Editing a minibinder against a DUF1579 protein

The target is a DUF1579 domain-containing protein from Pseudomonadota, and the sequence shown may be just one domain of it. Its site spans several strands, short helical stretches and neighboring loops.

Target sequence: MKYPARRLAVALFAIACLSTPAAAQDPARMSFCAYQPRLDDLIGEYTMTVGPSRLSSGGTTIPMPDLQTYRATLALIDGVLVMFTDGAPPVDLHPVGSEEQNWFGRDNVAGIPVLSTDDMETVMDCDVNSLVRLMGTGIGTSQEGQQFEFTVRLFAVADGSLVGGNFWTSGGMTMRQRLVFAKTGG

Starting binder, 69 residues: NEYEERFRKFDIAELERYASLVEVQFLPPLRKIAEALGGSSSSEELGNFYQKMQLVYDAIKKVLDEKRR

Binder helix 1 starts out beside target V123 and D125, helix 2 runs from D119 past P113 and L115 to the strands around T49 and V180, and helix 3 rests against target F32. All structures and outcomes here are computer predictions, with binding judged by how a model scores the interface and never measured. Each mutant is made from and compared with the baseline, the best design so far, and edits always refer to the binder.

1. What does F7V+L21Y+N48M+V56F do? Result: The mutant is inferior by the score. In the baseline, binder L21 lies against target P113, L115 and D119, while the other edited residues only graze the target. Tyrosine may crowd that patch, but the mutant cannot be placed reliably and no single edit can be blamed.

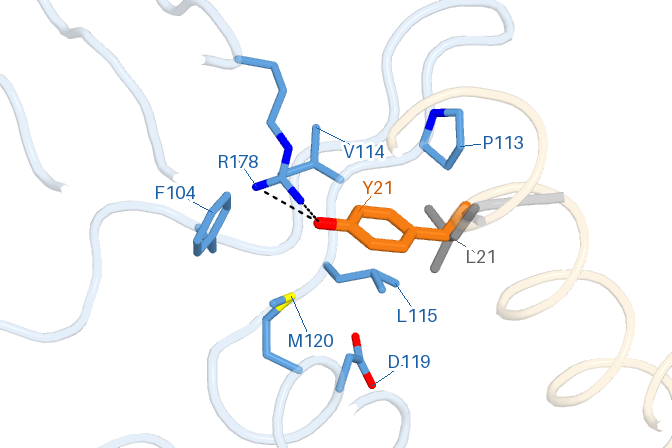
L21Y near target P113, L115 and D119, with the old side chain gray, the new one orange and target residues blue. In every panel, a dashed line is a polar contact in that particular model; a bond that most other predictions lack is treated as absent in the text.

2. How does Q51W fare? Result: It comes out about level in the prediction and is not kept. Q51, on binder helix 3, only brushes target A28. The mutant's pose is uncertain, so any contact the tryptophan makes is unknown.

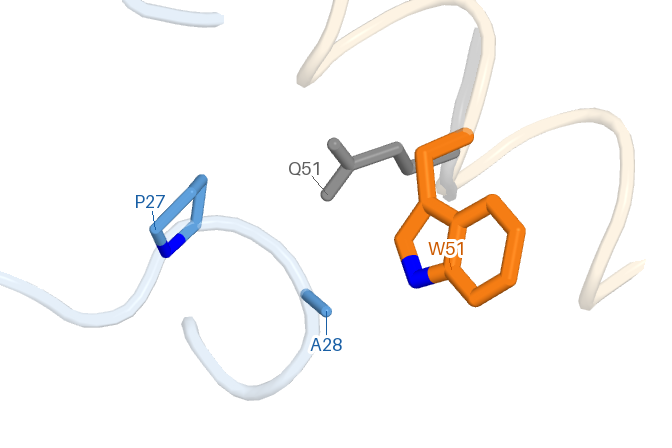
Q51W overlaid on the baseline pose, beside target P27 and A28.

3. What follows from F7W+Y18M+F26Y+F49L? Result: The modelled interface deteriorates. Binder F7 is marginal, but Y18 meets target D119 and T122, F26 meets L115 and V163, and F49 sits among target F32, V157, S161 and V163. Disturbed aromatic packing is a plausible cause, though there is no dependable pose to confirm it.

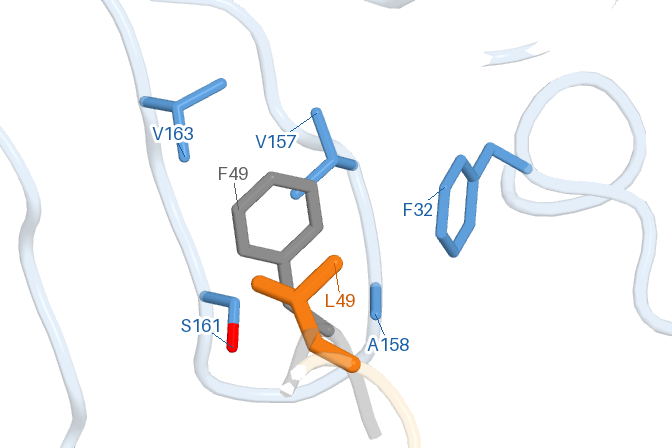
F49L among target F32, V157, S161 and V163.

4. What about R6Y+F7Y+L37H+F49L? Result: This set is computed to be unfavorable. It removes the charge that pairs binder R6 with target D125, puts a polar ring where L37 touched target T184, and again takes away the F49 ring. With the binder's placement unresolved, any of the edits could be responsible.

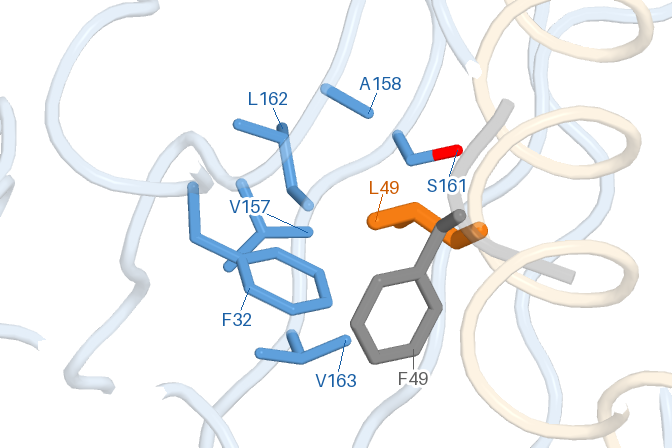
F49L overlaid on the baseline pose, near target F32, V157 and V163.

5. How does R6I+V22Y+F26V+Q51Y compare? Result: It comes out behind in the prediction. Isoleucine cannot reproduce the bonds from binder R6 to target D125 and the V123 backbone. On helix 2, the side chain facing target V123 grows while the one facing L115 and V163 shrinks. The fit may suffer, but no trustworthy pose shows how.

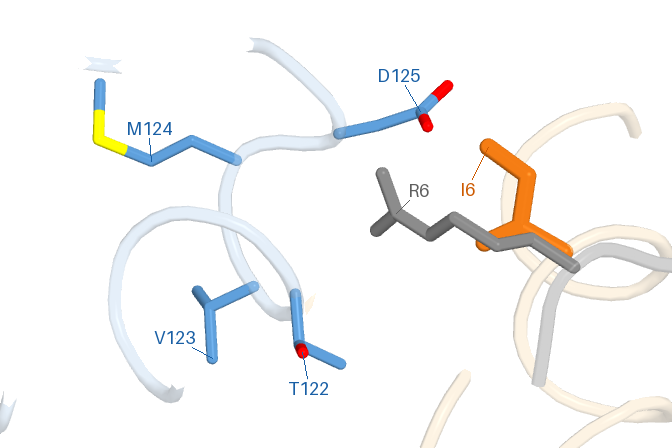
R6I overlaid on the baseline pose, beside target V123 and D125.

6. What happens with R6I+I33A+N48Q+L55K? Result: By the score, the mutant is inferior. Binder R6 again loses its charge, alanine offers less surface than I33 laid across target T47, T49 and A182, and lysine replaces the leucine against target A28. These are possible costs only, as the new pose is uncertain.

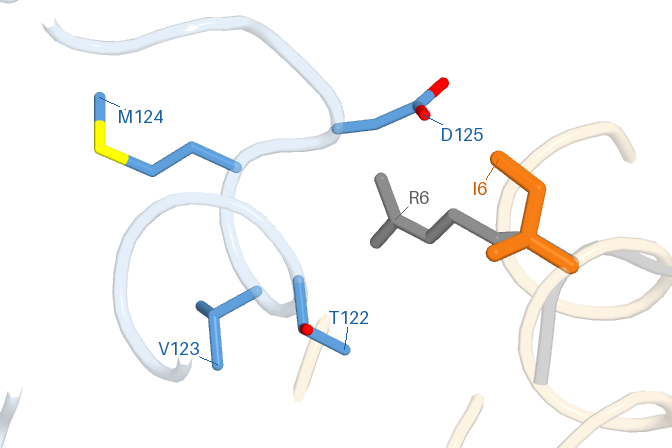
R6I on the baseline pose, with target T122 through D125.

7. Where does R6V+R17Y+L21Y+L55Q land? Result: The prediction puts it behind the baseline. Binder R6 and R17 formed salt bridges with target D125 and D119, which neutral replacements cannot do. That loss may matter, but the leucines change too, and the mutant has no reliable placement.

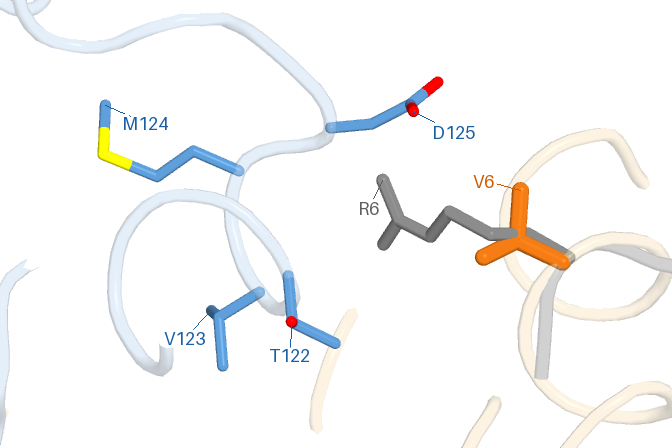
R6V overlaid on the baseline pose, near target V123 and D125.

8. What does R6E do alone? Result: The edit is computed to be unfavorable, and the starting design remains the baseline. An acid replaces the arginine that bonded to target D125 and the V123 backbone. Although the pose is unresolved, losing those bonds would fit all the R6 mutants so far, and charge repulsion may add to the cost here.

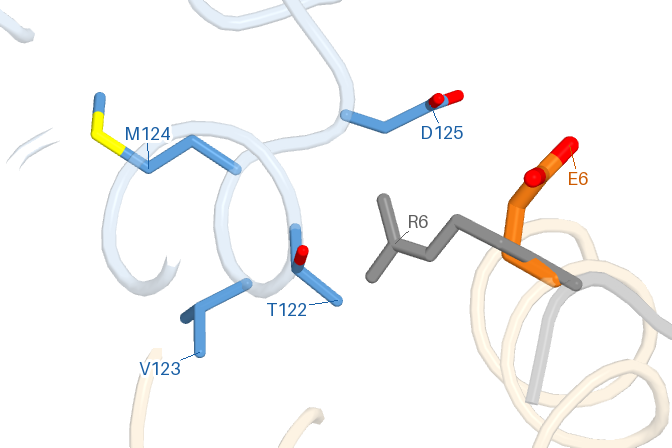
R6E overlaid on the baseline pose, beside target V123 and D125.

9. How does Q25H fare? Result: The modelled interface improves greatly, and this mutant becomes the baseline. Q25, on binder helix 2, hydrogen-bonded to target R178 and the P113 backbone. Histidine keeps the backbone bond, gives up R178 and settles against target F104 and L115, while binder R6 loses its bond to target V123. The ring probably suits this spot because it offers both a polar nitrogen and a flat face for hydrophobic neighbors.

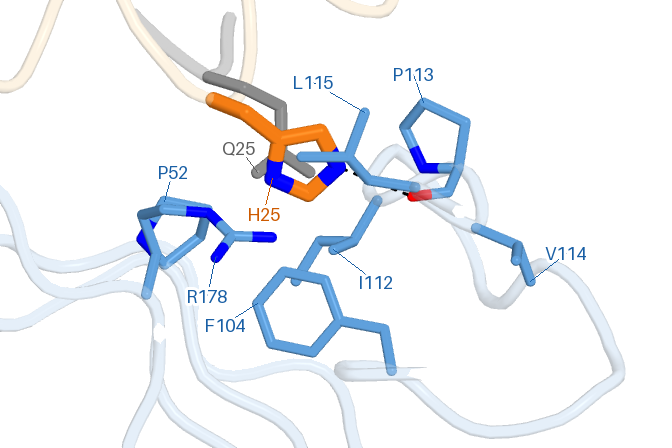
Q25H with target F104, P113, L115 and R178.

10. What does L30I change? Result: The mutant is inferior by the score. Binder L30 rests on target V180, which isoleucine scarcely reaches. Elsewhere, binder Y18 gains contact with target D119 and F49 loses target S161. Branching closer to the backbone seems to fit V180 less well, despite the equal size.

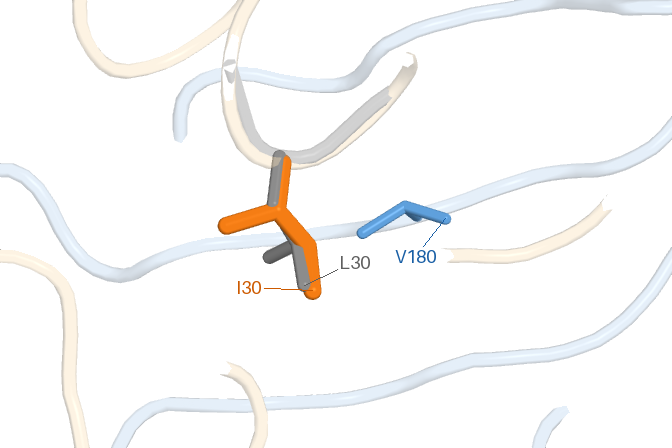
L30I beside target V180.

11. What about Y18L? Result: The modelled interface is essentially unchanged, so the baseline stays. Both tyrosine and leucine lie against target T122, suggesting that this helix 2 contact needs neither the ring nor its hydroxyl.

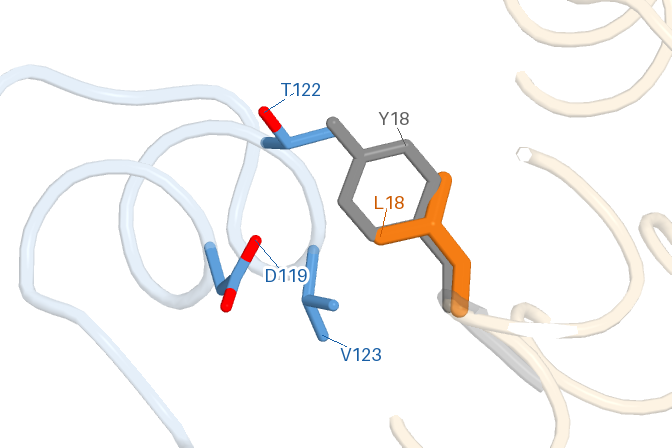
Y18L near target D119, T122 and V123.

12. What happens with R6H+L37N+N48E+K52Q? Result: The mutant is superior by the score, and all four edits join Q25H in the baseline. Binder H6 trades the salt bridge for hydrogen bonds to target D125 and the T122 backbone. N37 still touches target T184 and adds a hydrogen bond to T47. On helix 3, position 48 goes from grazing target P27 to lying against M30 and A158. Q52 keeps target F32 and exchanges A28 for M30, bonding to its backbone. Binder E2 and Y3 also reach target R29. Better matched polar groups around the rim may explain the gain, but no edit is isolated.

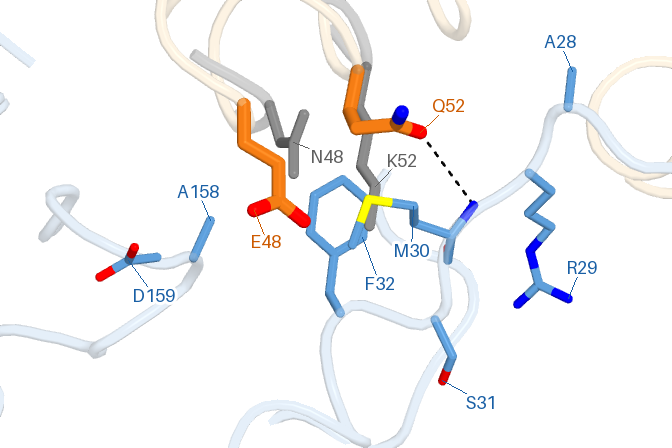
K52Q and N48E with target A28, M30, F32 and A158.

13. How does K32A compare? Result: The prediction is about even, and the edit is not carried forward. Binder K32 stretches along target L67 and T69, which alanine hardly contacts. Elsewhere, binder H25 gains a bond to target R178 and E2 loses its salt bridge to target R29. The lysine's packing appears dispensable.

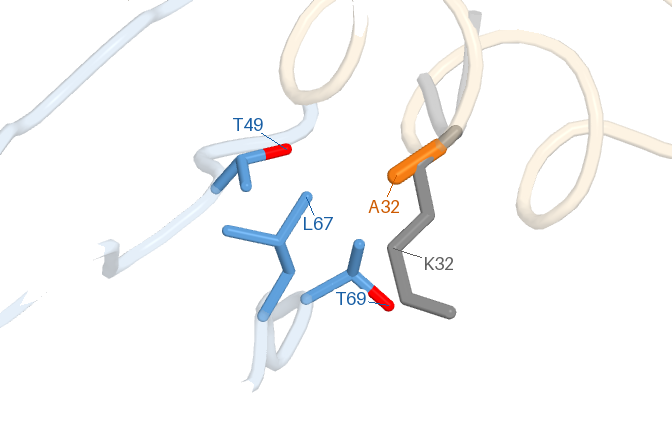
K32A beside target T49, L67 and T69.

14. What follows from L30N? Result: The modelled interface deteriorates sharply. Where leucine met target V180, asparagine finds no lasting partner. The binder shifts, its P29 losing both packing and a backbone hydrogen bond with target T49, and its R17 releasing the target V114 backbone. Together with L30I, this suggests that leucine's shape and hydrophobicity help seat helix 2 on the strands.

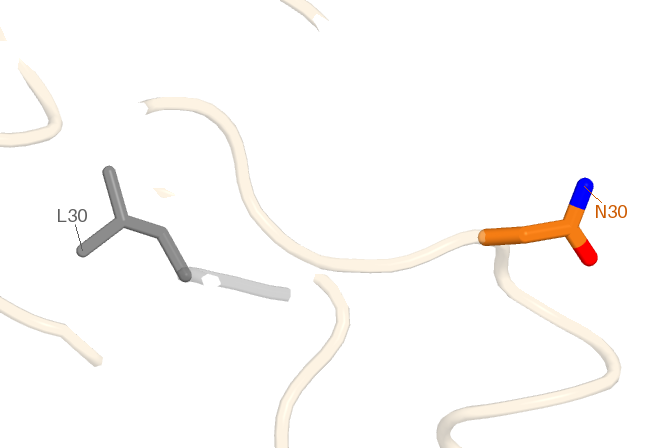
L30N, with the old binder overlaid on the new pose.

15. What does N1G do? Result: It is computed to be roughly neutral and is not kept. The binder's first residue loses its contact with target D26, and small gains and losses appear elsewhere. This chain end probably contributes little.

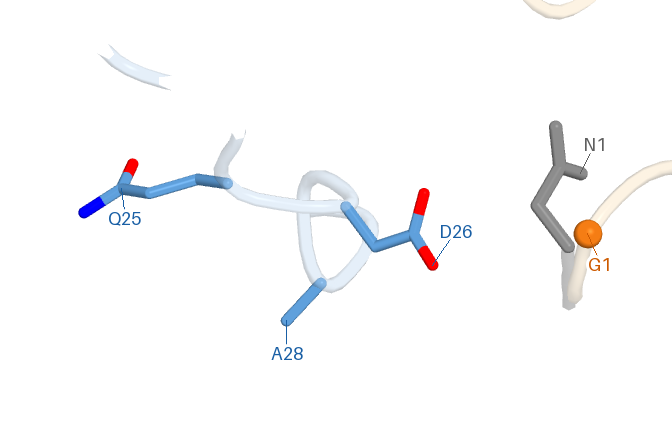
N1G near target Q25, D26 and A28.

16. Where does F7V+F10H+V22A+E48L land? Result: It comes out far behind in the prediction. Binder F10 and V22 covered target T122 and V123, with F7 at the fringe, and E48 met target M30 and A158. Thinning the hydrophobic cover on that target helix may be costly, but without a credible pose the cause stays open.

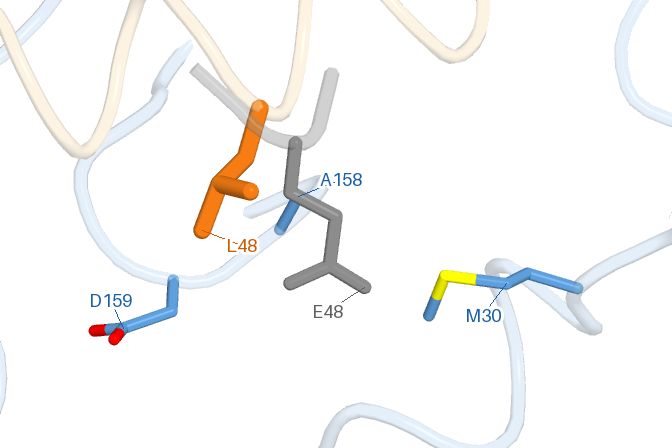
E48L overlaid on the baseline pose, near target M30, A158 and D159.

17. How does R17K fare? Result: By the score it is comparable, so arginine stays. Lysine preserves the salt bridge to target D119 but drops the hydrogen bond to the V114 backbone. The positive charge may be the more useful feature here.

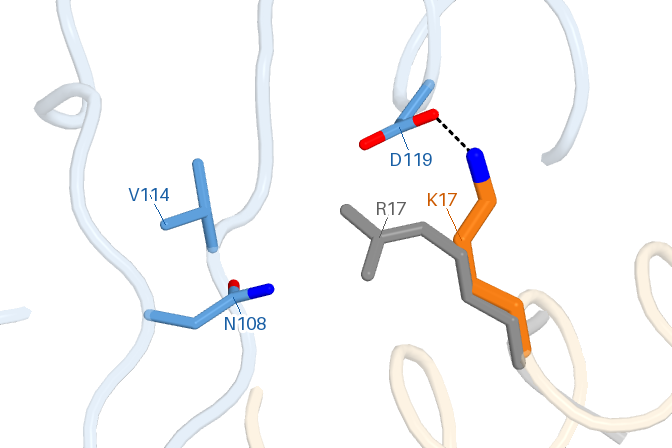
R17K with target N108, V114 and D119.

18. What about N1F+E2D+R17W+I33G? Result: The combination is computed to be strongly unfavorable. The pose moves, taking binder position 1 from target D26 to D125, and D2 loses the salt bridge to target R29. W17 meets target P113 and hydrogen-bonds to D119, but without charge pairing. G33 gives up isoleucine's broad contact with the target strands, and binder L21 and V24 leave target P113. Glycine may also loosen helix 2, though the edits' effects cannot be separated.

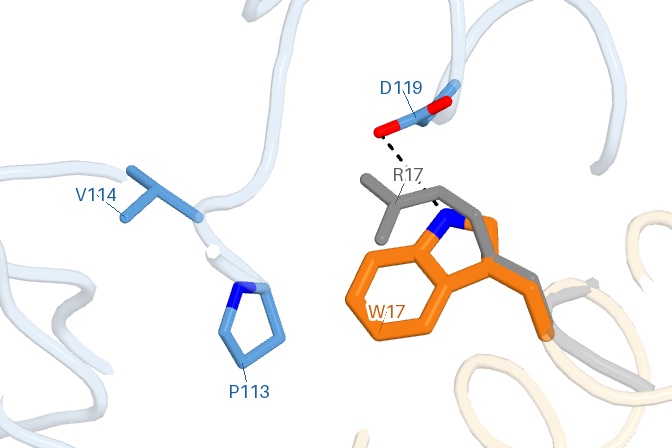
R17W near target P113, V114 and D119, with the old binder overlaid on the new pose.

The best design overall is mutant 12, carrying R6H+Q25H+L37N+N48E+K52Q. It is far superior to the start by the score, and its interface is predicted with confidence.

Final sequence: NEYEEHFRKFDIAELERYASLVEVHFLPPLRKIAEANGGSSSSEELGEFYQQMQLVYDAIKKVLDEKRR

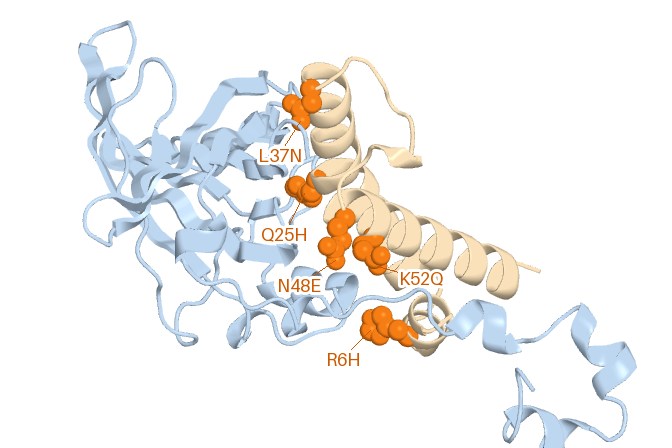
The final complex, with the target pale blue, the binder pale orange and side chains that differ from the start as orange spheres.

What does this target want from a binder? The predictions favor an interface built around helix 2. The clearest preferences are histidine at binder position 25, bonding to the target P113 backbone while resting on L115, and leucine at 30 against target V180. Binder L21, V22, F26, P29 and I33, with F10 in the loop and F49 and M53 on helix 3, supply further hydrophobic contact, though their support comes only from modelled contacts or combined edits.

Around that core, the predictions favor polar partners: histidine at binder position 6 for target D125, arginine or lysine at 17 for target D119, and N37, E48 and Q52, which are supported only as a set with H6. Positions 1, 18 and 32 tolerate glycine, leucine and alanine, respectively. The predictions argue against an acid facing target D125, against isoleucine or asparagine at binder position 30, and, less certainly, against shrinking the hydrophobic side chains at 22, 26, 33 and 49.